# A nanobody against a DUF2188 protein, edit by edit

The starting design is a nanobody (VHH) that sits against the strands and adjoining loops of its target, a DUF2188 domain-containing protein from Bacillaceae. Every structure and every effect on binding described here is computed, not measured.

Target sequence: MSRMIVTVKRGKKWANILDGNYRSSSTHLTQQDAIEVAKNRAQQKGYEHVIYRKDGTIREVNKYLPLTIQK

Starting nanobody: QVQLVESGGGLVQAGGSLRLSCAASGFTLSDYEPHWYRQAPGKEREWVAAINPSGSITHYADSVKGRFTISRDNAKNTVYLQMNSLKPEDTAVYYCNVYRRRGIFILRSYWGQGTQVTVSS

Modelled complex:
């Protein structure tokens, strides 16, 4: 079962949230800082990384599954 | 069966135009957020454009802004990418990708097989 980390704006800050948890795993002043932390974790753990824009639309989805091309 | 199929690629001279289509079958596209990505040989995949489920909000990568237009026709279960003023650096395989979500988590995603666009100088 793949896990997912989501970078999303919460209030004035950006939060990283793991699926299955409602608590933020980390919070940051900028989207870029939040993205860097979540990307590092997703690469290490093999998580899917979902990044949201301020307006609530998906900006980007990254999959860090080595050696397998997704269909 | 579920399919997402890109078409409309081909060879075109610089300055020309192409219209890509991404047709969905086996599921209803209207609840999905479509995106276009592209990947040139030896390079990382690059995000190109996105449109929300209602079609009211669009986003573009800076490299294509003003030249490309994403649109959707829910009655035809299809997403489009109109590419104008094409440059050799637009040469890539273009992929259609759609996401369905609940809240901030993605429930479902589909990728097409890609369609080749080649822009000659």
């Amino acid at each position: 079962m793949s896990r997912m980390i989501v970078t999303v704006k919460r209030g004035k800050k950006w939060a990283n949230i793991l699926d299955g948890n409602y608590r933020s795993s980390s919070t940051h002043l900028t989207q870029q800082d939040a993205i860097e932390v979540a990307k590092n974790r997703a690469q290490q753990k093999g998580y899917e990384h979902v990044i949201y824009r301020k307006d609530g639309t998906i900006r980007e989805v990254n999959k860090y599954l080595p050696l397998t091309i997704q269909k | 069966q579920v399919q997402l199929v890109e078409s409309g690629g081909g060879l075109v001279q610089a300055g020309g135009s192409l219209r890509l289509s991404c047709a969905a079958s086996g599921f209803t596209l209207s609840d999905y957020e479509p995106h276009w990505y592209r990947q040139a040989p030896g390079k990382e995949r690059e995000w190109v454009a996105a449109i929300n489920p209602s079609g009211s909000i669009t986003h573009y990568a800076d490299s294509v802004k003003g030249r490309f237009t994403i649109s959707r026709d829910n009655a035809k279960n299809t997403v489009y990418l109109q590419m104008n003023s094409l440059k050799p650096e637009d040469t890539a395989v273009y992929y259609c990708n759609v996401y369905r979500r609940r809240g901030i988590f993605i429930l479902r995603s589909y990728w097409g097989q890609g369609t080749q666009v080649t822009v000659s100088s």

Residues are numbered sequentially along each chain, not by an antibody scheme. The nanobody's CDR3 lays I104, F105 and I106 across a largely hydrophobic surface that includes target M4, V6, V8, I17 and V50. Binder E33, H35, Y99 and R101 gather around target I58, while H59 in CDR2 meets target R53 and D55. From the framework, W47 rests against target R53, and R45 hydrogen-bonds to the backbone of target V61.

Each mutant is made from, and compared with, the best design so far, called the template.

## CDR3 on the target's strands

The first edit is R101Q. Binder R101 lies against target Y52 and I58, with hydrogen bonds to Y52 and the backbone of G56. The mutant is a better predicted binder and becomes the template. Glutamine keeps the packing but neither hydrogen bond. Elsewhere, binder E33 gains contact with target T57 and binder I57 with target D55, while I104 stops packing against Y52. The shorter side chain may let the nanobody settle closer to the target's loop.

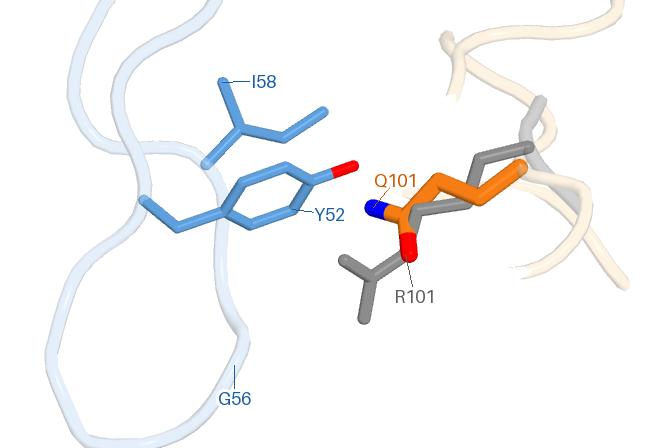
R101Q, with the old side chain in gray, the new one in orange, and target Y52, G56 and I58 in blue. Dashes in these pictures mark polar contacts in a single prediction; the description keeps to bonds found in a majority of the models.

F105S changes the phenylalanine that covers target M4, V6, L18 and D19. The predicted loss is large. No reliable pose emerges, so there are no new contacts to read, but a small polar serine probably leaves this patch uncovered.

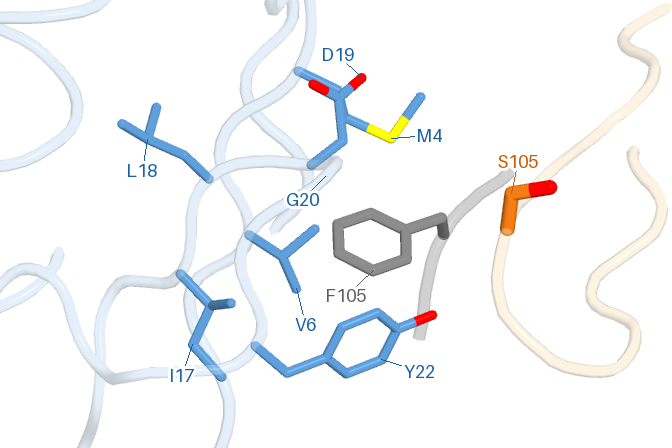
F105S overlaid on the template's pose, near target M4, V6, L18 and D19.

F105Y adds a hydroxyl to the same ring over the same patch. Predicted binding is essentially unchanged, and the template keeps phenylalanine. Tyrosine holds on to target M4, V6 and D19 but not L18, while binder I104 loses target V8 and I106 loses target M4. Keeping the six-membered aromatic ring seems to matter more than keeping every contact.

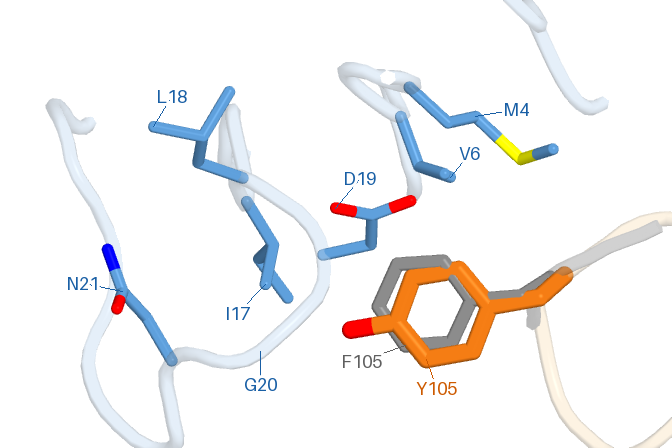
F105Y among target M4, V6, L18 and D19.

## The CDRs around target D55 to I58

I57T+I106Y edits binder I57, which touches target D55 and T57, and binder I106, which nestles among target M4, V50, I58 and V61. The pair is predicted to weaken binding greatly, and the nanobody cannot be placed with confidence. Tyrosine may be too bulky for the space that I106 fills, though the two edits cannot be separated here.

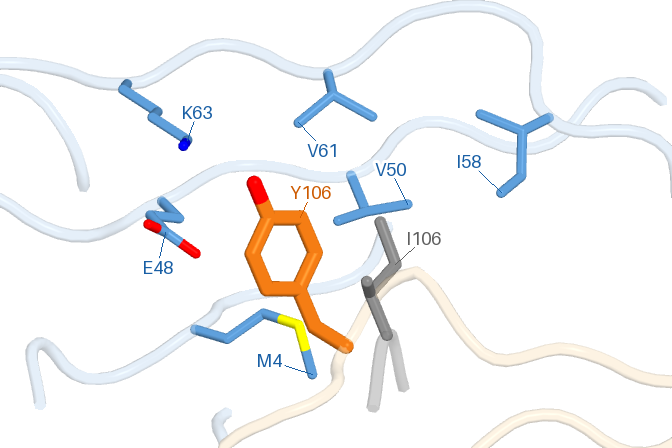
I106Y with target M4, V50, I58 and V61.

I57Y, on its own, puts an aromatic ring where isoleucine meets target D55 and T57. This mutant is a far poorer predicted binder, with no dependable pose. One plausible reading is that the target's loop leaves room for a compact side chain but not a long, rigid one.

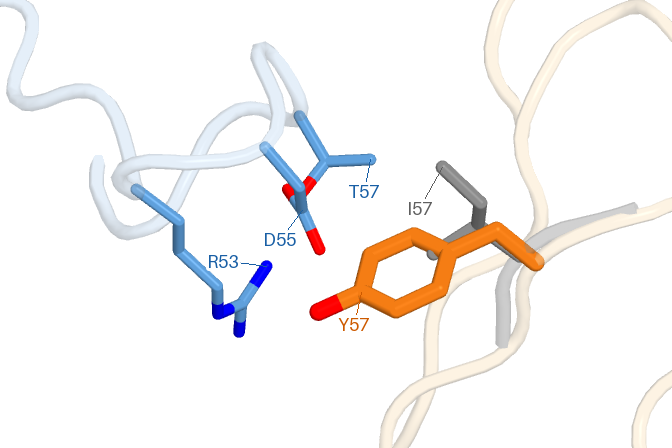
I57Y overlaid on the template's pose, beside target R53, D55 and T57.

H35S+H59I replaces two histidines. In the template, H35 touches target I58, while H59 lies against target R53 and T57 and hydrogen-bonds to D55 and T57. The result is a large predicted loss and an uncertain placement. Isoleucine cannot make those hydrogen bonds and serine may not reach I58, so either edit could be responsible.

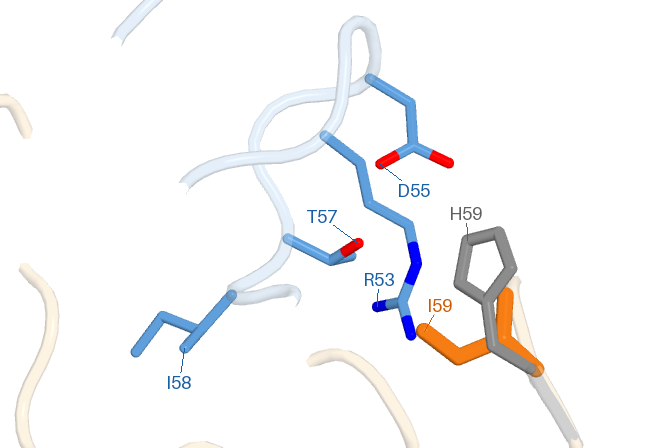
H59I overlaid on the template's pose, with target R53, D55, T57 and I58.

## The surface from target M4 to Y52

F105R brings a positive charge to the place where phenylalanine contacts target M4, V6, L18 and D19. It is predicted to weaken binding sharply. The pose shifts, arginine retains only M4, and binder I106 loses its own contact with M4. Although the acidic D19 is nearby, no salt bridge appears, which suggests that this site rewards a nonpolar face more than a complementary charge.

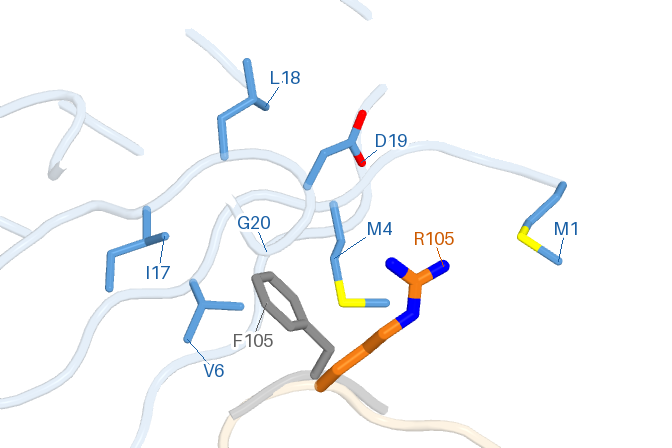
F105R with target M4, V6, L18 and D19.

F105S+I106R changes both that phenylalanine and the neighboring isoleucine, whose partners are target M4, V50, I58 and V61. The mutant is a much poorer predicted binder and has no trustworthy pose. A charge among those hydrophobic residues is probably costly, but F105S alone already gives a large predicted loss, so little can be concluded about I106R.

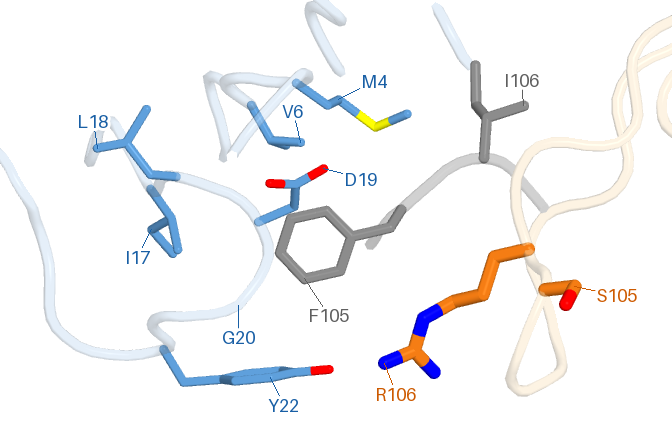
F105S+I106R overlaid on the template's pose, near target M4, V6, L18 and D19.

Q101N+F105V shortens two side chains: Q101, against target Y52 and I58, and F105, on the patch around target M4 and V6. A large predicted loss follows, and the binding position is unresolved. Valine is hydrophobic but may be too small to stand in for the ring. The asparagine could also contribute.

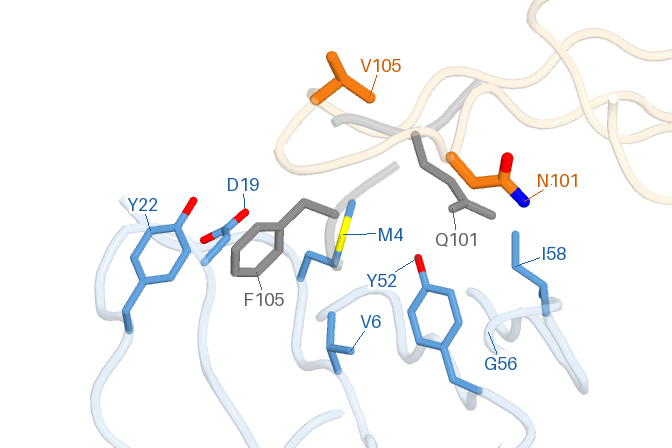
Q101N+F105V overlaid on the template's pose, with target M4, V6, D19, Y52 and I58.

Q101T+I104W pairs another edit of that glutamine with one at I104, which touches target V6, V8 and I17 and hydrogen-bonds through its backbone to target Y52. The combination is predicted to strengthen binding, and both edits enter the template. Tryptophan keeps V6, V8 and the backbone hydrogen bond, and trades I17 for packing against Y52. Threonine only grazes Y52 and I58. The broad indole ring may span the surface from the valines to Y52, with the small threonine leaving it room, but neither edit is tested alone.

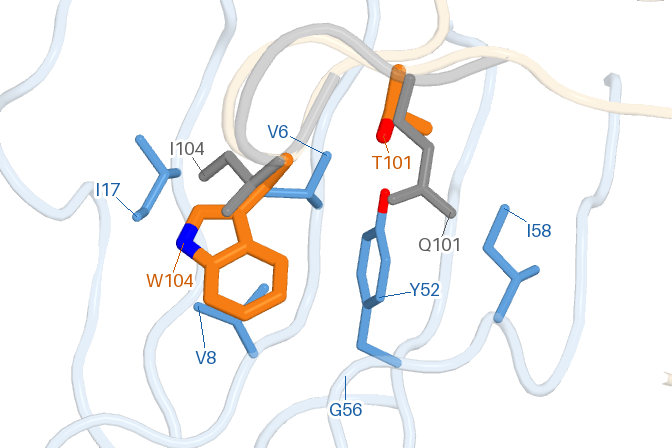
Q101T+I104W with target V6, V8, I17, Y52 and I58.

## The neighborhood of target I58 and V61

H35I+F105I puts isoleucine in place of H35, which touches target I58, and of F105, which in this template reaches target I17 as well as M4, V6, L18 and D19. The mutant is a far poorer predicted binder, without a convincing pose. A branched side chain may substitute badly for a flat ring at either site, even where the surface is hydrophobic.

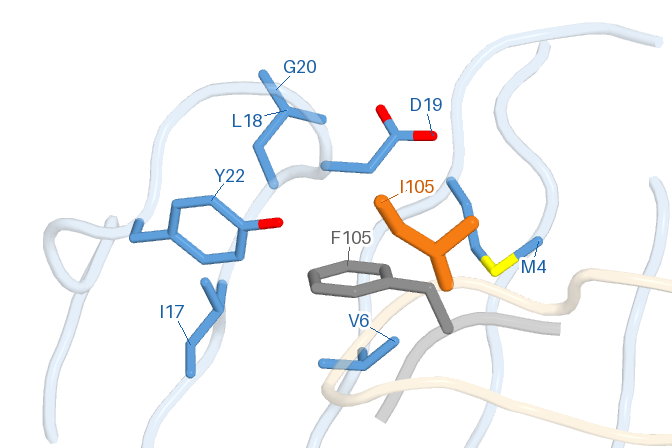
F105I overlaid on the template's pose, among target M4, V6, I17, L18 and D19.

In N52Q+Y99R, the original binder N52 just brushes target T57, and Y99 rests on target I58 and V61. The predicted loss is large. The nanobody adopts a different pose, in which Q52 has no consistent target contact and R99 forms a salt bridge with target E48 while lying close to the positive target K63. The new charge pair apparently does not repay the lost tyrosine packing, although N52Q may share the blame.

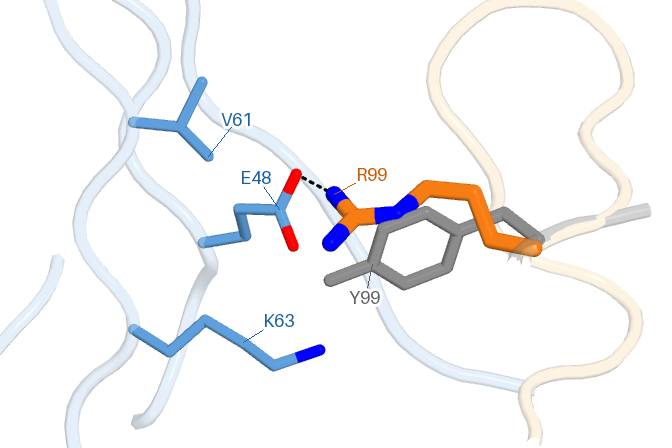
Y99R with target E48, V61 and K63, the template overlaid on the mutant's pose.

H35F exchanges the histidine against target I58 for a somewhat larger, nonpolar ring. This single edit is predicted to weaken binding greatly and leaves the pose in doubt. The contact with I58 does not explain why, since phenylalanine should suit an isoleucine partner. Histidine's size or polarity may matter to how the nanobody's own side chains fit together.

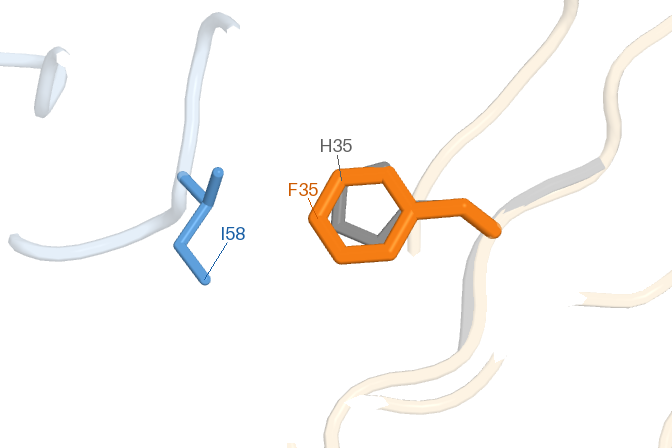
H35F overlaid on the template's pose, beside target I58.

## The CDR3 tip over target V6 and V8

W104D places aspartate where tryptophan lies across target V6, V8 and Y52. It brings a large predicted loss, and no credible complex is found. A short, charged side chain would cover little of this surface and would be costly to pull out of water.

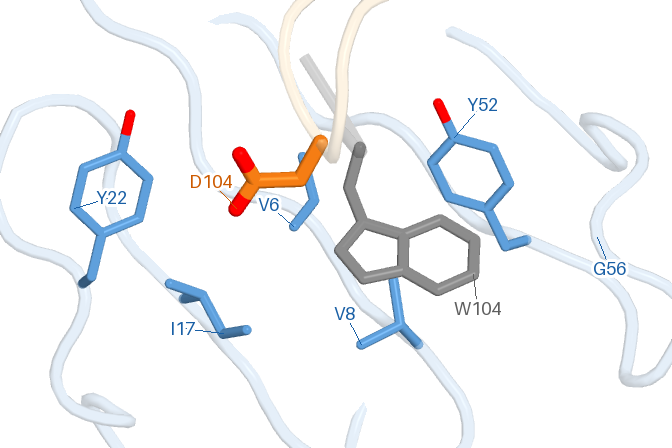
W104D overlaid on the template's pose, near target V6, V8 and Y52.

I57S+W104L shrinks that same tryptophan together with the isoleucine beside target D55 and T57. The mutant is a much poorer predicted binder whose placement is uncertain. Both sites probably lose packing. Earlier templates hold a pose with isoleucine at 104, so it would be hasty to blame leucine alone.

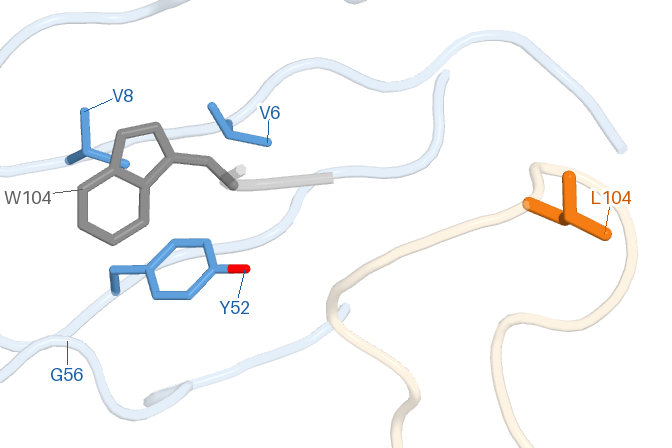
W104L overlaid on the template's pose, with target V6, V8, Y52 and G56.

E33R+F105Y reverses the charge of E33, which touches target T57 and I58 and hydrogen-bonds to the I58 backbone, and adds a hydroxyl to the ring over target M4 and V6. Together they are predicted to weaken binding severely, with no reliable pose. Because F105Y is neutral on an earlier template, suspicion falls on E33R, though it is not tested alone. Arginine's side chain cannot accept a hydrogen bond from a backbone NH as glutamate's can.

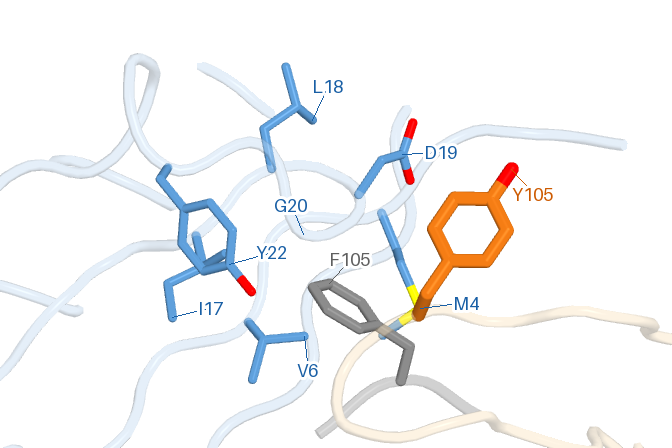
F105Y with target M4, V6, I17, L18 and D19.

W104K substitutes lysine for the tryptophan on target V6, V8 and Y52. The outcome is a large predicted loss. In a shifted pose, lysine still touches V8 and Y52 and the backbone hydrogen bond survives, but V6 is lost. Its slender chain seems to mimic only part of the ring's surface, while bringing a charge to a nonpolar site.

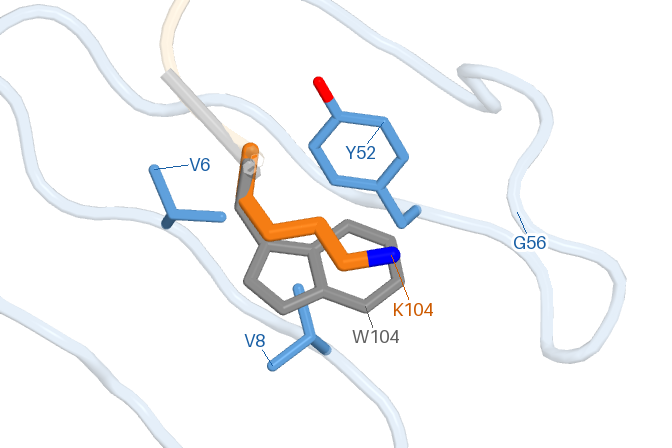
W104K with target V6, V8, Y52 and G56.

F105W+I106F enlarges both F105, on the patch around target V6 and L18, and I106, among target M4, V50, I58 and V61. This mutant is a far poorer predicted binder and cannot be positioned with confidence. Both new residues are hydrophobic, so crowding at one or both sites is a reasonable guess.

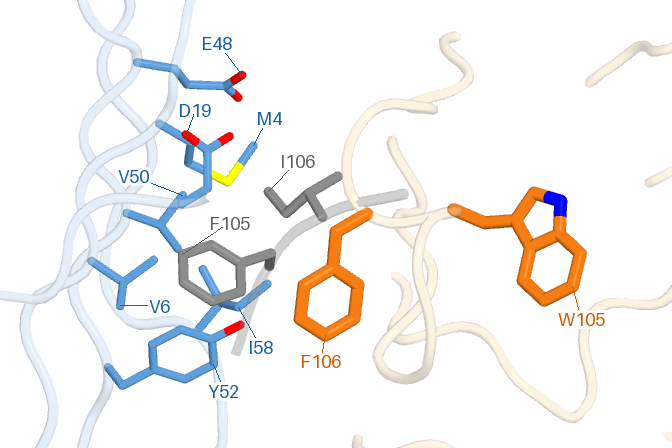
F105W+I106F overlaid on the template's pose, with target M4, V6, D19, V50 and I58.

## The whole interface

The best design overall is the template produced by Q101T+I104W, which differs from the start by R101T+I104W.

Final nanobody: QVQLVESGGGLVQAGGSLRLSCAASGFTLSDYEPHWYRQAPGKEREWVAAINPSGSITHYADSVKGRFTISRDNAKNTVYLQMNSLKPEDTAVYYCNVYRTRGWFILRSYWGQGTQVTVSS

It is a far better predicted binder than the starting design, although confidence in its modelled interface is only moderate.

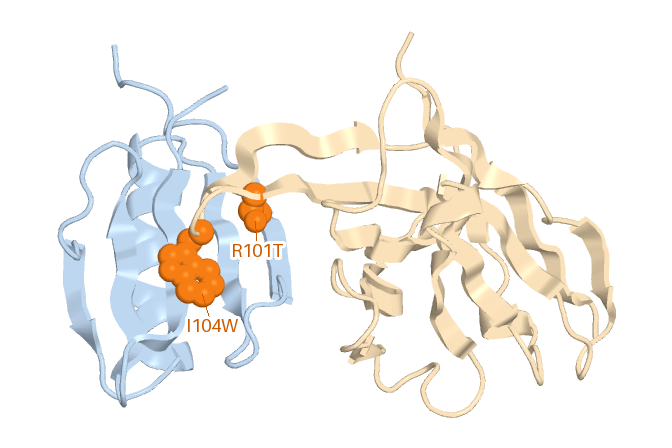
The final complex, with the target in pale blue, the nanobody in pale orange, and the changed side chains T101 and W104 as orange spheres.

The predictions favor a binder that covers the target's hydrophobic strands with well-fitted side chains at CDR3 positions 104 to 106. At 104 they favor tryptophan, across target V6, V8 and Y52, in combination with a small, neutral threonine at 101. At 105 they favor phenylalanine, with tyrosine about equal when tried alone. At 106 isoleucine fits among target M4, V50, I58 and V61, and larger replacements fare badly, though all are tested alongside another edit.

Around this core, the predictions favor keeping binder H35 and Y99 against target I58, E33 as a hydrogen-bond partner for the I58 backbone, a compact I57 beside the target's loop, and H59 bonded to target D55. The evidence is most direct for H35 and I57, which are each edited alone. Framework W47 also contacts target R53, but is never varied.

The predictions argue against a charge at 104 or 105, the loss of the ring at 105, and extra bulk at 35 or 57. On this target, they appear to reward nonpolar coverage of a suitable shape more than added size or a new salt bridge.